Engineering an antibody Fv against an archaeal Nudix hydrolase domain-containing protein

Target sequence: MKFEVIVRAIVHDGKGNLLIGRKDPKTPHPLQGRWHFIGGRLEYEEDPWSAVMREVEEEVGIKVTPLRIIDAYPEFLVWPKESGVPSEYTLHLIFECLAEEAGPLKPADDVVEARWVDISELNQYLDEKESLLRSLRLQDFLRELAR

Starting Fv, heavy and light variable domains: VH: EVQLQESGPSLVKPSQTLSLTCSVTGDSTTSPLLSWIRKFPGNKLEYMGYILPRGYTNYHPSLKSRISITRDTSKNQYYLQLNSVTTEDTATYYCARGIPKYWGQGTSVTVSS VL: DIVLTQSPATLSVTPGDSVSLSCRASQSVFSLLHWYQQKSHESPRLLIKYVSQSLSGIPSRFSGSGSGTDFTLSINSVETEDFGMYFCQQQLDGTFTFGGGTKLEIK

In silico complex, binder last:
Amino acid sequence: MKFEVIVRAIVHDGKGNLLIGRKDPKTPHPLQGRWHFIGGRLEYEEDPWSAVMREVEEEVGIKVTPLRIIDAYPEFLVWPKESGVPSEYTLHLIFECLAEEAGPLKPADDVVEARWVDISELNQYLDEKESLLRSLRLQDFLRELAR
Amino acid sequence: EVQLQESGPSLVKPSQTLSLTCSVTGDSTTSPLLSWIRKFPGNKLEYMGYILPRGYTNYHPSLKSRISITRDTSKNQYYLQLNSVTTEDTATYYCARGIPKYWGQGTSVTVSS
Amino acid sequence: DIVLTQSPATLSVTPGDSVSLSCRASQSVFSLLHWYQQKSHESPRLLIKYVSQSLSGIPSRFSGSGSGTDFTLSINSVETEDFGMYFCQQQLDGTFTFGGGTKLEIK
Repeated sequence: MKFEVIVRAIVHDGKGNLLIGRKDPKTPHPLQGRWHFIGGRLEYEEDPWSAVMREVEEEVGIKVTPLRIIDAYPEFLVWPKESGVPSEYTLHLIFECLAEEAGPLKPADDVVEARWVDISELNQYLDEKESLLRSLRLQDFLRELAR
Repeated sequence: EVQLQESGPSLVKPSQTLSLTCSVTGDSTTSPLLSWIRKFPGNKLEYMGYILPRGYTNYHPSLKSRISITRDTSKNQYYLQLNSVTTEDTATYYCARGIPKYWGQGTSVTVSS
Repeated sequence: DIVLTQSPATLSVTPGDSVSLSCRASQSVFSLLHWYQQKSHESPRLLIKYVSQSLSGIPSRFSGSGSGTDFTLSINSVETEDFGMYFCQQQLDGTFTFGGGTKLEIK
């Protein structure tokens, strides 16, 4: 059985917009082809704050200031059978991240599209497959950010 | 390049409210985090708090009961209010942008009767 | 409260010397540690962010290292323009504090 820590970035511009990415539809993944908050695996001996900054820059090409941890959200992550990846127990460390500069997004790695979206329109892009939306602390954070 | 300029009174009496303004001009691509920091006599720095463009604020716990940071987006100005000042609030006050990365030149405030 | 203790309080050196300034945190701040320089009659200047990340326009003789609770700013071959105050700052989880500073002065 595999146990993983995933850092997740709730990237915002301080102006009511959030950054989301779309997972490559050609690669089997629990979020295959879907919009999601940016994130990735915490590497061996890497501190989580460094990890979240690295993941955002690698996947969408922008620098962020991580302001705080919003939640630690665990789930049992089931991968598609065709992926060959066994199910894993996953701890998501959810970070509030502020974009350091306006600039073009550069989706890369397994992110094929990235977009700034108004918080009020987030439900047009994300659905229940983005498990982070079940975090009560993230829900509270998003409501506060939207005000 | 972003430029910041503090302004306000240089002398405030004890128990009054200190009110300062930060005027921001220049590049809008810089991180929108606007901070207030002060330097006491003796070269000690204190981070007071920050504000985001939508008005979200975060304050140092020791100041939380008497500090207010606000803004006027139409004027691109940010405001610091510190209530019930004492002589211990005598300092040079800075506004800053980013981590902070860009700093104003600072304004000296003396609290005395 | 997270306390940052800088040492030494004053460091007297000759131009050309290489020096190290210490910042010690009362608890781990991970990589959330920045370094500032402040010269007389000037505003603070960000030198190094997130322990060791360089910034455009900052001389390469400035470098940072450390992790957790122990951090070092190194200045390789101090120049006359480097004299002044140096501060570390942490930003862990919405708590922002500065160290007490180290004064770098000419011997």

The site on this Nudix protein comprised a strand running through Thr65, Pro66 and Leu67, a helical patch of Trp49, Ser50 and Met53 preceded by Asp47, the segment from Leu98 to Ala102, the loop around Gly14, and the C terminus. In the starting design, the light chain covered the helical patch and the strand. The heavy chain met Leu98, the Gly14 loop and the C terminus, and both chains reached Glu100.

All structures described here were computed, and every binding outcome is a prediction drawn from a modeled interface, with nothing measured. Residues are numbered sequentially along each chain, without an antibody numbering scheme. Antibody residues are marked heavy or light, and all others belong to the target. Each design was made from, and compared with, the best one so far, called the parent sequence.

1. The takeaway for light Q91H was that predicted binding improved. In CDR-L3, the glutamine had hydrogen bonded to the backbone of Pro66. Histidine kept that bond and also packed against Thr65, suggesting that a flat ring with a polar nitrogen suited this strand. Elsewhere, heavy Ile99 gained packing on Thr65 and light Asp93 formed a main-chain hydrogen bond with Leu67, while heavy Arg54 lost its packing on Gly14 and its bond to Leu145. This design became the parent sequence.

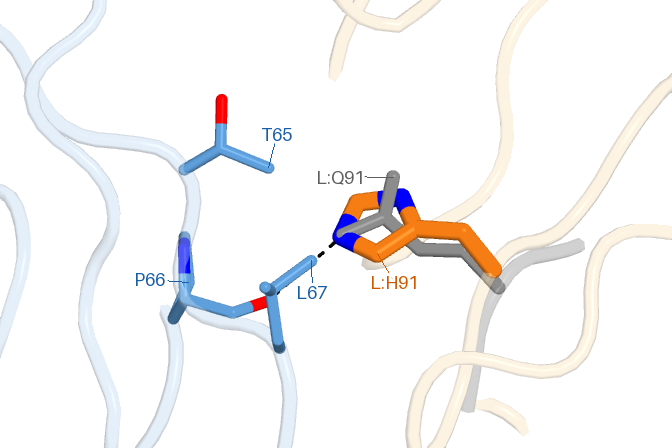
Light Q91H is shown beside target Thr65, Pro66 and Leu67, with the old side chain gray, the new one orange and target residues blue. Dashes in these pictures mark polar contacts in a single prediction; the text counts only contacts that most of the models share.

2. The outcome of heavy Y56F, heavy I99L and light L32F was a large loss in predicted engagement. Heavy Tyr56 had grazed Arg68, heavy Ile99 had rested on Thr65, and light Leu32 had lain against Trp49. All three substitutions looked chemically mild, yet the Fv could no longer be placed reliably, so no new contacts were available to explain the loss.

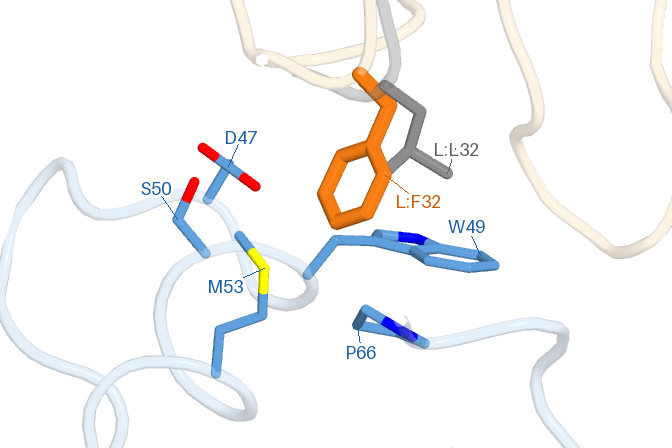
Light L32F is shown with target Trp49, Ser50, Met53 and Pro66.

3. For light Y50L, the prediction was a large loss of affinity. This CDR-L2 residue packed against Met53 as either tyrosine or leucine, so the contacts did not explain the difference. The broad ring, its hydroxyl or both may have supplied something that a branched aliphatic side chain could not.

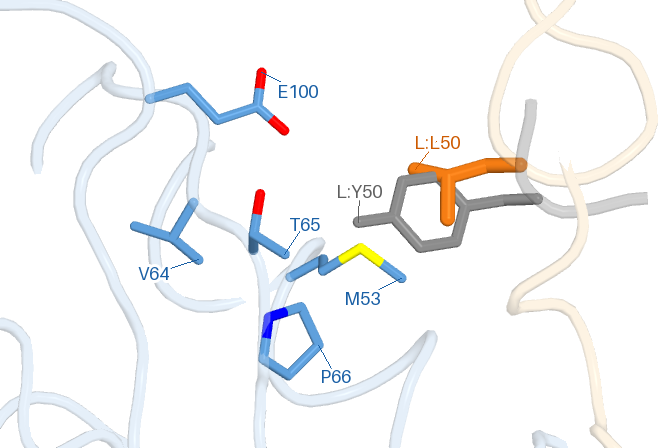
Light Y50L is shown with target Met53, Thr65, Pro66 and Glu100.

4. The variant with heavy R54H, light D93Q and light F96D was dropped, being predicted to bind far worse. Heavy Arg54 in CDR-H2 had linked the Gly14 loop to the backbone of Ala146, light Asp93 had hydrogen bonded with Leu67 and Arg68, and light Phe96 had brushed Leu67. No dependable model of the new complex emerged. Histidine's shorter reach or the new charge at light position 96 could have contributed, but neither was tested alone.

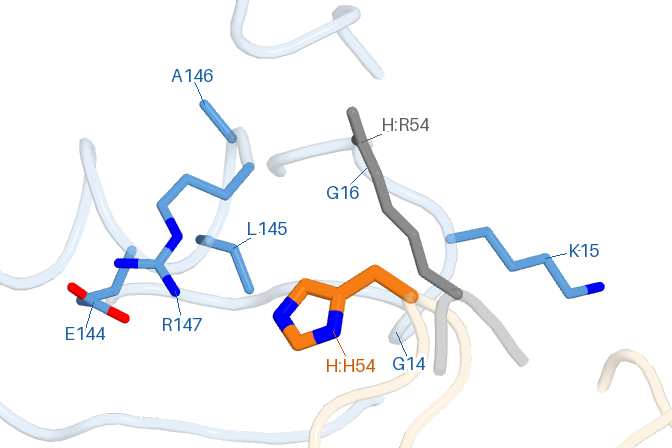
Heavy R54H is laid onto the earlier design's pose, beside target Gly14, Lys15, Gly16 and Ala146.

5. When it came to heavy T30R, light F30R and light L32W, modeled binding got much worse. Heavy Thr30 had only skimmed Glu100, whereas both CDR-L1 residues had packed against Trp49. The new binding geometry was uncertain. Placing a charge and a bulkier ring beside the target's indole plausibly disturbed that hydrophobic fit.

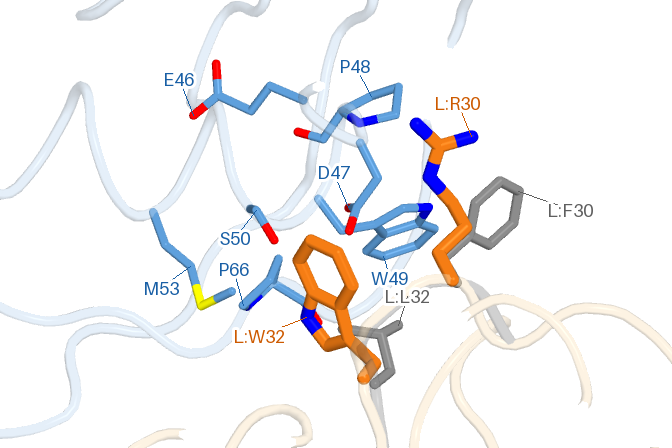
Light L32W and F30R are laid onto the earlier design's pose, beside target Asp47, Trp49, Ser50 and Met53.

6. Introducing heavy Y56D, light F30V and light Y50F was predicted to lower binding sharply. Light Val30 packed against Trp49 and Asp47, light Phe50 still met Met53, and heavy residue 56 exchanged a faint contact with Arg68 for one with Leu145. The visible losses lay elsewhere: heavy Pro32 packing on Leu98, heavy Ile99 packing on Thr65, and the bond from heavy Arg54 to Ala146. No single substitution could be blamed.

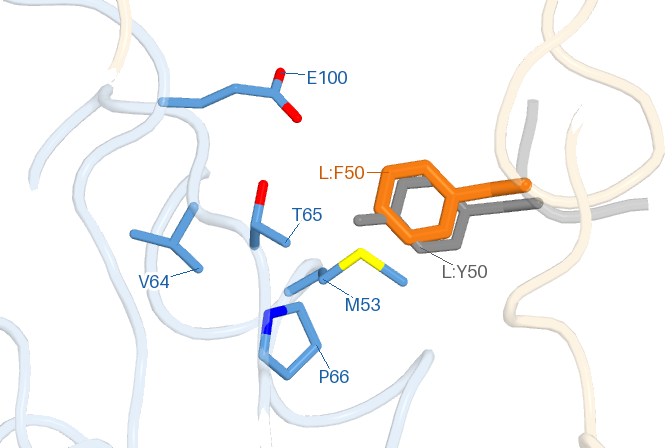
Light Y50F is shown with target Met53, Thr65, Pro66 and Glu100.

7. The takeaway for light L92Y was that predicted binding held about steady. Leucine and tyrosine both lay against Trp49 from CDR-L3, suggesting that either an aliphatic or an aromatic surface could serve here. The parent sequence kept its leucine.

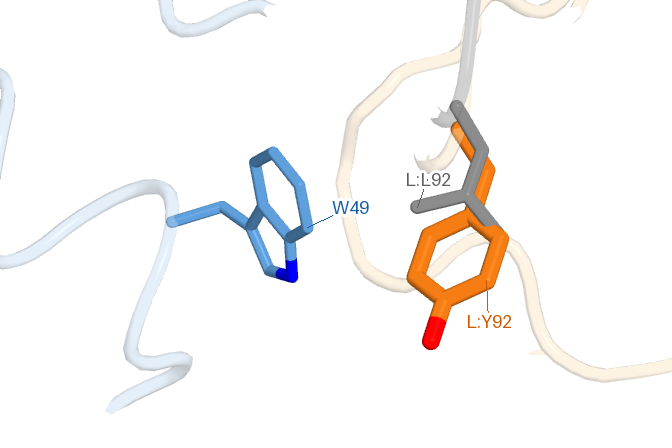
Light L92Y is shown with target Trp49.

8. The outcome of heavy T30S, heavy I99F and light G94N was an improvement in predicted engagement. Heavy residue 30 remained at the fringe of Glu100, and light residue 94 kept its main-chain hydrogen bond with Leu67. In CDR-H3, heavy residue 99 traded packing on Thr65 for glancing contacts with Thr65 and Glu100. These small changes did not account for the gain, which could be credited only to the set. All three entered the parent sequence.

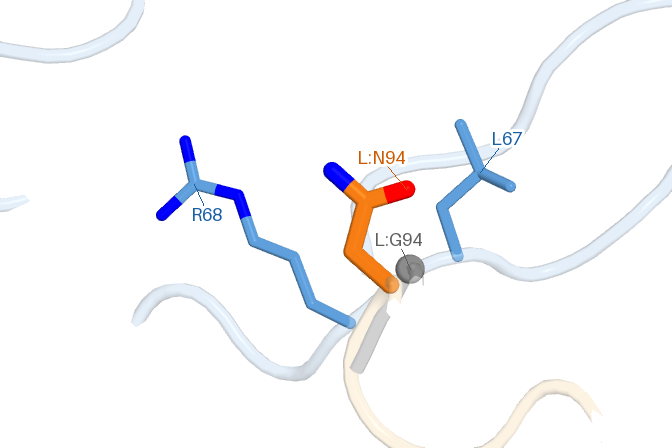
Light G94N is shown with target Leu67 and Arg68.

9. For heavy Y50A, the prediction was a large loss of affinity. This CDR-H2 tyrosine had only grazed Leu67. Alanine made no consistent contact with the target, and heavy Pro53 lost its packing on Gly14. So large a penalty for so faint a contact suggested that the ring helped support its own loop.

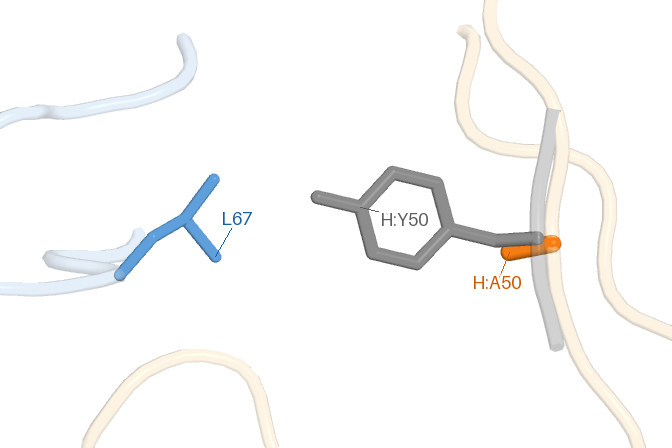
Heavy Y50A is shown with target Leu67.

10. The variant with heavy P53F, light F30G and light L32I was discarded, with far weaker computed binding. Heavy Pro53 had fitted against Gly14 and Lys15, but phenylalanine kept only Lys15. Glycine at light position 30 gave up most of the contact with Asp47 and Trp49, while light Ile32 still met Trp49. Heavy Ser31 lost packing on Glu100, and heavy Arg54 lost a bond to Arg147. New packing of light Tyr50 on Pro66 and light Asn94 on Arg68 apparently did not compensate.

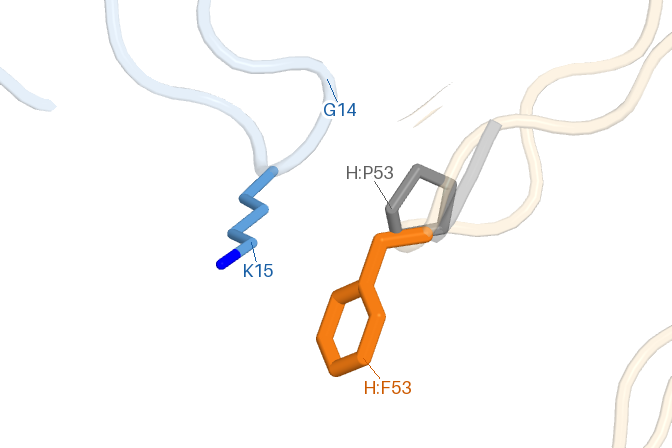
Heavy P53F is shown with target Gly14 and Lys15.

11. When it came to heavy P32L, light H91S and light F96S, predicted binding got much worse. Heavy Pro32 had rested on Leu98, light His91 had engaged Thr65 and Pro66, and light Phe96 had lightly touched Leu67. Removing three rings may have cost both packing and loop support, although the variant's placement was too uncertain to show this.

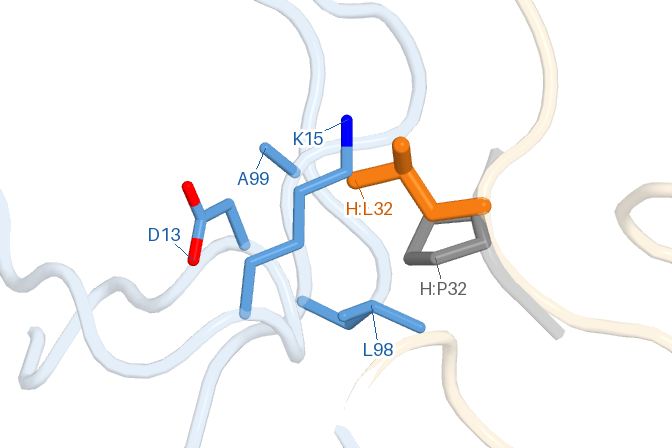
Heavy P32L is shown with target Asp13, Lys15, Leu98 and Ala99.

12. Introducing heavy F99N left predicted binding essentially intact. Asparagine, like phenylalanine, made only marginal contact with Thr65 and Glu100. Because a small polar residue did about as well, the aromatic ring appeared dispensable. The parent sequence nevertheless kept phenylalanine, as the exchange brought no clear gain.

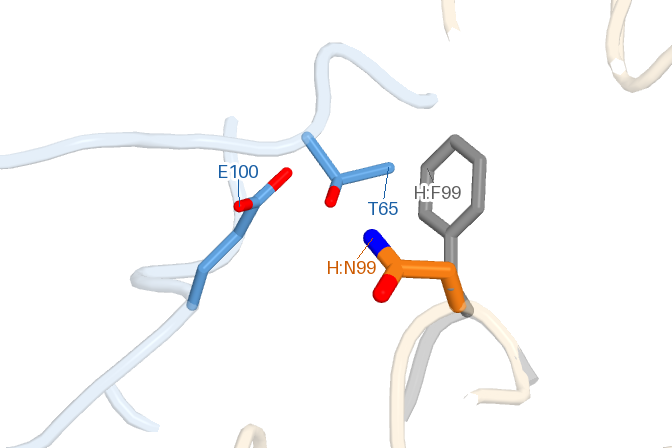
Heavy F99N is shown with target Thr65 and Glu100.

13. The takeaway for heavy S31I, heavy P32W and light L32I was that modeled binding deteriorated. In CDR-H1, heavy Ser31 had shared a main-chain hydrogen bond with Glu100, whereas isoleucine lay against Asp13, Lys15, Ala99 and Glu101. Tryptophan gave up the proline's contact with Leu98, packing on Glu100 and Glu101 and bonding to the Glu100 backbone. Light Ile32 retained Trp49, and heavy Arg54 lost its bond to Arg147. Bulky hydrophobic groups among mostly charged neighbors may have been a poor exchange for the original fit.

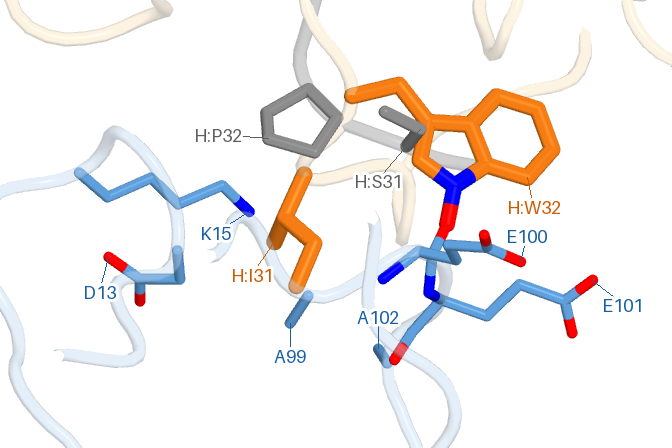
Heavy S31I and P32W are shown with target Asp13, Lys15, Glu100 and Glu101, with the old binder laid onto the new pose.

14. The outcome of heavy T29S was no appreciable change in predicted engagement. Both residues hydrogen bonded to Ala102 through main-chain atoms, which probably explained why threonine's methyl group mattered little. The substitution was not carried forward.

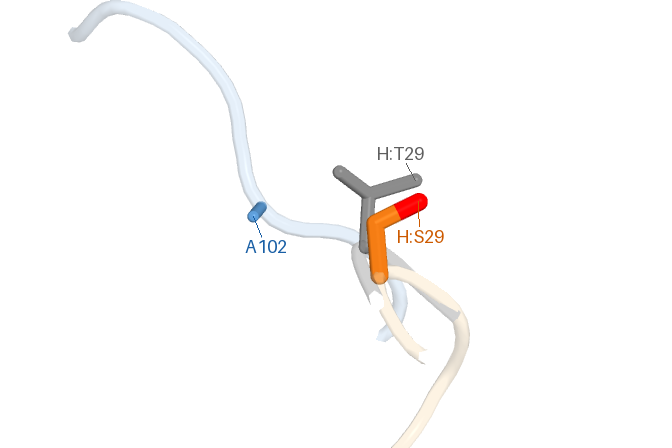
Heavy T29S is shown with target Ala102.

15. For heavy Y50M, heavy F99H and light S31Q, the prediction was a large loss of affinity. Heavy His99 gained packing and hydrogen bonds with Thr65 and Glu100. However, light Ser31 had hydrogen bonded to Asp47 and Ser50, which the longer glutamine merely brushed. Heavy Met50 lacked the tyrosine's faint contact with Leu67, and heavy Arg54 lost its bond to Arg147. The losses seemed to outweigh any benefit from histidine.

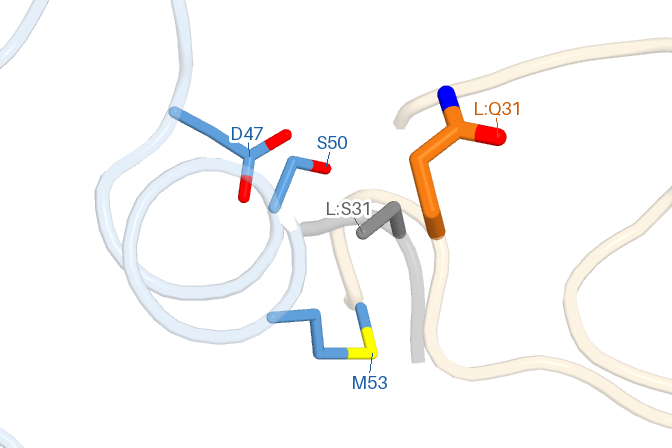
Light S31Q is shown with target Asp47, Ser50 and Met53.

16. The variant with heavy F99W, light L32R and light D93R was dropped, being predicted to bind far worse. The Fv shifted on the target. Light residue 32 left Trp49 for a salt bridge with Glu100 and a bond to the Val64 backbone, but pressed against the like-charged Lys63. Light residue 93 exchanged its main-chain bond with Leu67 for a salt bridge with Asp47 and packing on Trp49, while heavy Trp99 engaged Glu100. Heavy Pro32 gained contact with Asp13 and Gly14, but heavy Leu52 and Pro53 lost Gly14, heavy Leu52 also lost Leu98, and heavy Arg54 approached Arg68. Repulsion and lost packing may have outweighed the new salt bridges.

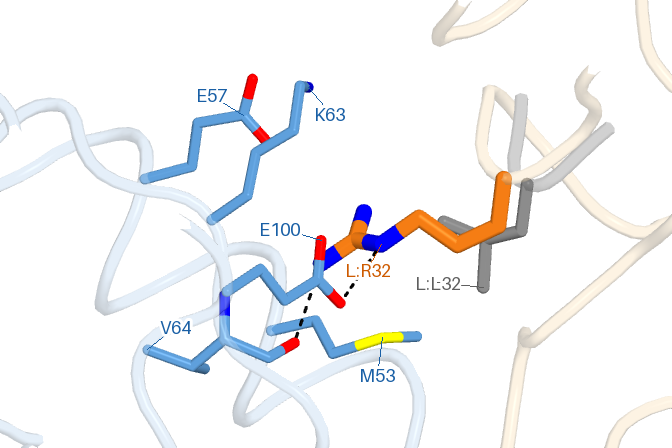
Light L32R is shown with target Lys63, Val64 and Glu100, with the old binder laid onto the new pose.

17. When it came to heavy F99I, light H91N and light N94G, predicted binding got worse. Two substitutions restored starting residues: heavy Ile99 grazed Thr65, and light Gly94 kept the main-chain bond with Leu67. Light Asn91 only skimmed the strand, losing the histidine's packing on Thr65 and bond to Pro66. That loss was a plausible cause, though it could not be separated from the reversions. New contacts of heavy Tyr56 with Arg68, and of light Asp93 with Arg68 and Ile69, did not rescue the design.

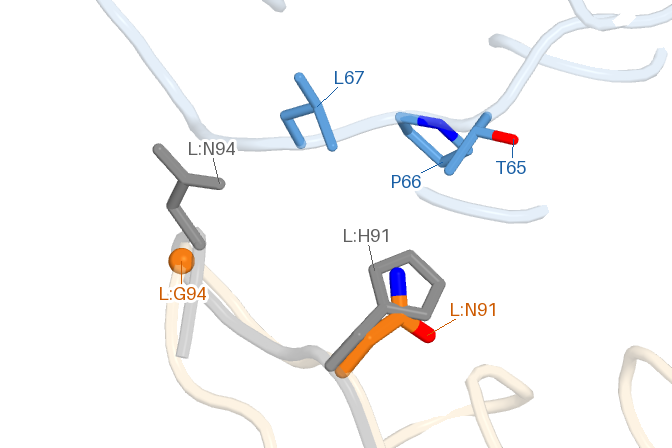
Light H91N and N94G are shown with target Thr65, Pro66 and Leu67.

Design 8 was the best overall, carrying heavy T30S and I99F with light Q91H and N94G. It was predicted to bind far better than the starting Fv, and its interface was modeled with confidence.

Final sequence: VH: EVQLQESGPSLVKPSQTLSLTCSVTGDSTSSPLLSWIRKFPGNKLEYMGYILPRGYTNYHPSLKSRISITRDTSKNQYYLQLNSVTTEDTATYYCARGFPKYWGQGTSVTVSS VL: DIVLTQSPATLSVTPGDSVSLSCRASQSVFSLLHWYQQKSHESPRLLIKYVSQSLSGIPSRFSGSGSGTDFTLSINSVETEDFGMYFCQQHLDNTFTFGGGTKLEIK

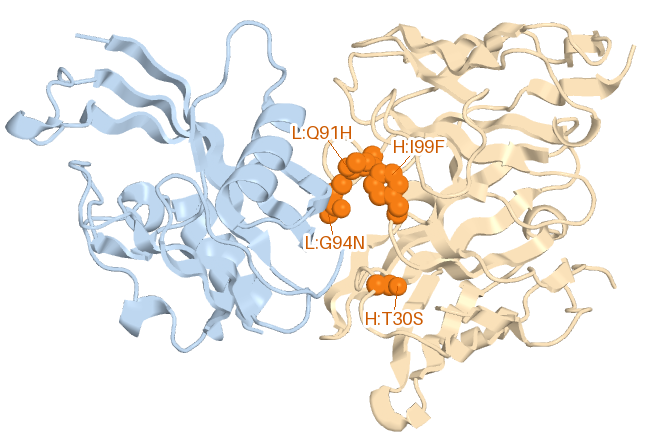
The final complex is shown with the target pale blue, the binder pale orange and side chains that differ from the start as orange spheres.

Taken together, the predictions favored a binder that hydrogen bonded to the target's exposed backbone and packed closely beside those bonds. Along the strand, this meant histidine at light position 91 against Thr65 and Pro66, the only substitution to help when made alone, with the main chain of light residues 93 and 94 bonded to Leu67. At the helical patch, the favored design surrounded Trp49 with hydrophobic residues at light positions 30, 32 and 92. It also offered the short hydroxyl of light Ser31 to Asp47 and Ser50, and set light Tyr50 against Met53.

In the heavy chain, the predictions favored compact Ser31 and Pro32 beside target Glu100 and Leu98, with heavy Leu33 and Leu52 also covering Leu98. Heavy Pro53 and the long heavy Arg54 held the Gly14 loop, the latter reaching the C-terminal backbone, while light Lys49 paired with Glu100. Serine at heavy 29, asparagine at heavy 99 and tyrosine at light 92 were each tolerated.

The clearest changes to avoid were heavy Y50A and light Y50L, each of which sharply lowered predicted binding on its own. Evidence from combined substitutions, necessarily less specific, also argued against enlarging heavy positions 31 and 32, stripping the ring from light Phe30, placing extra bulk or positive charge at light position 32, and lengthening light Ser31. New hydrogen bonds or salt bridges did not by themselves ensure better predicted binding when established contacts were lost.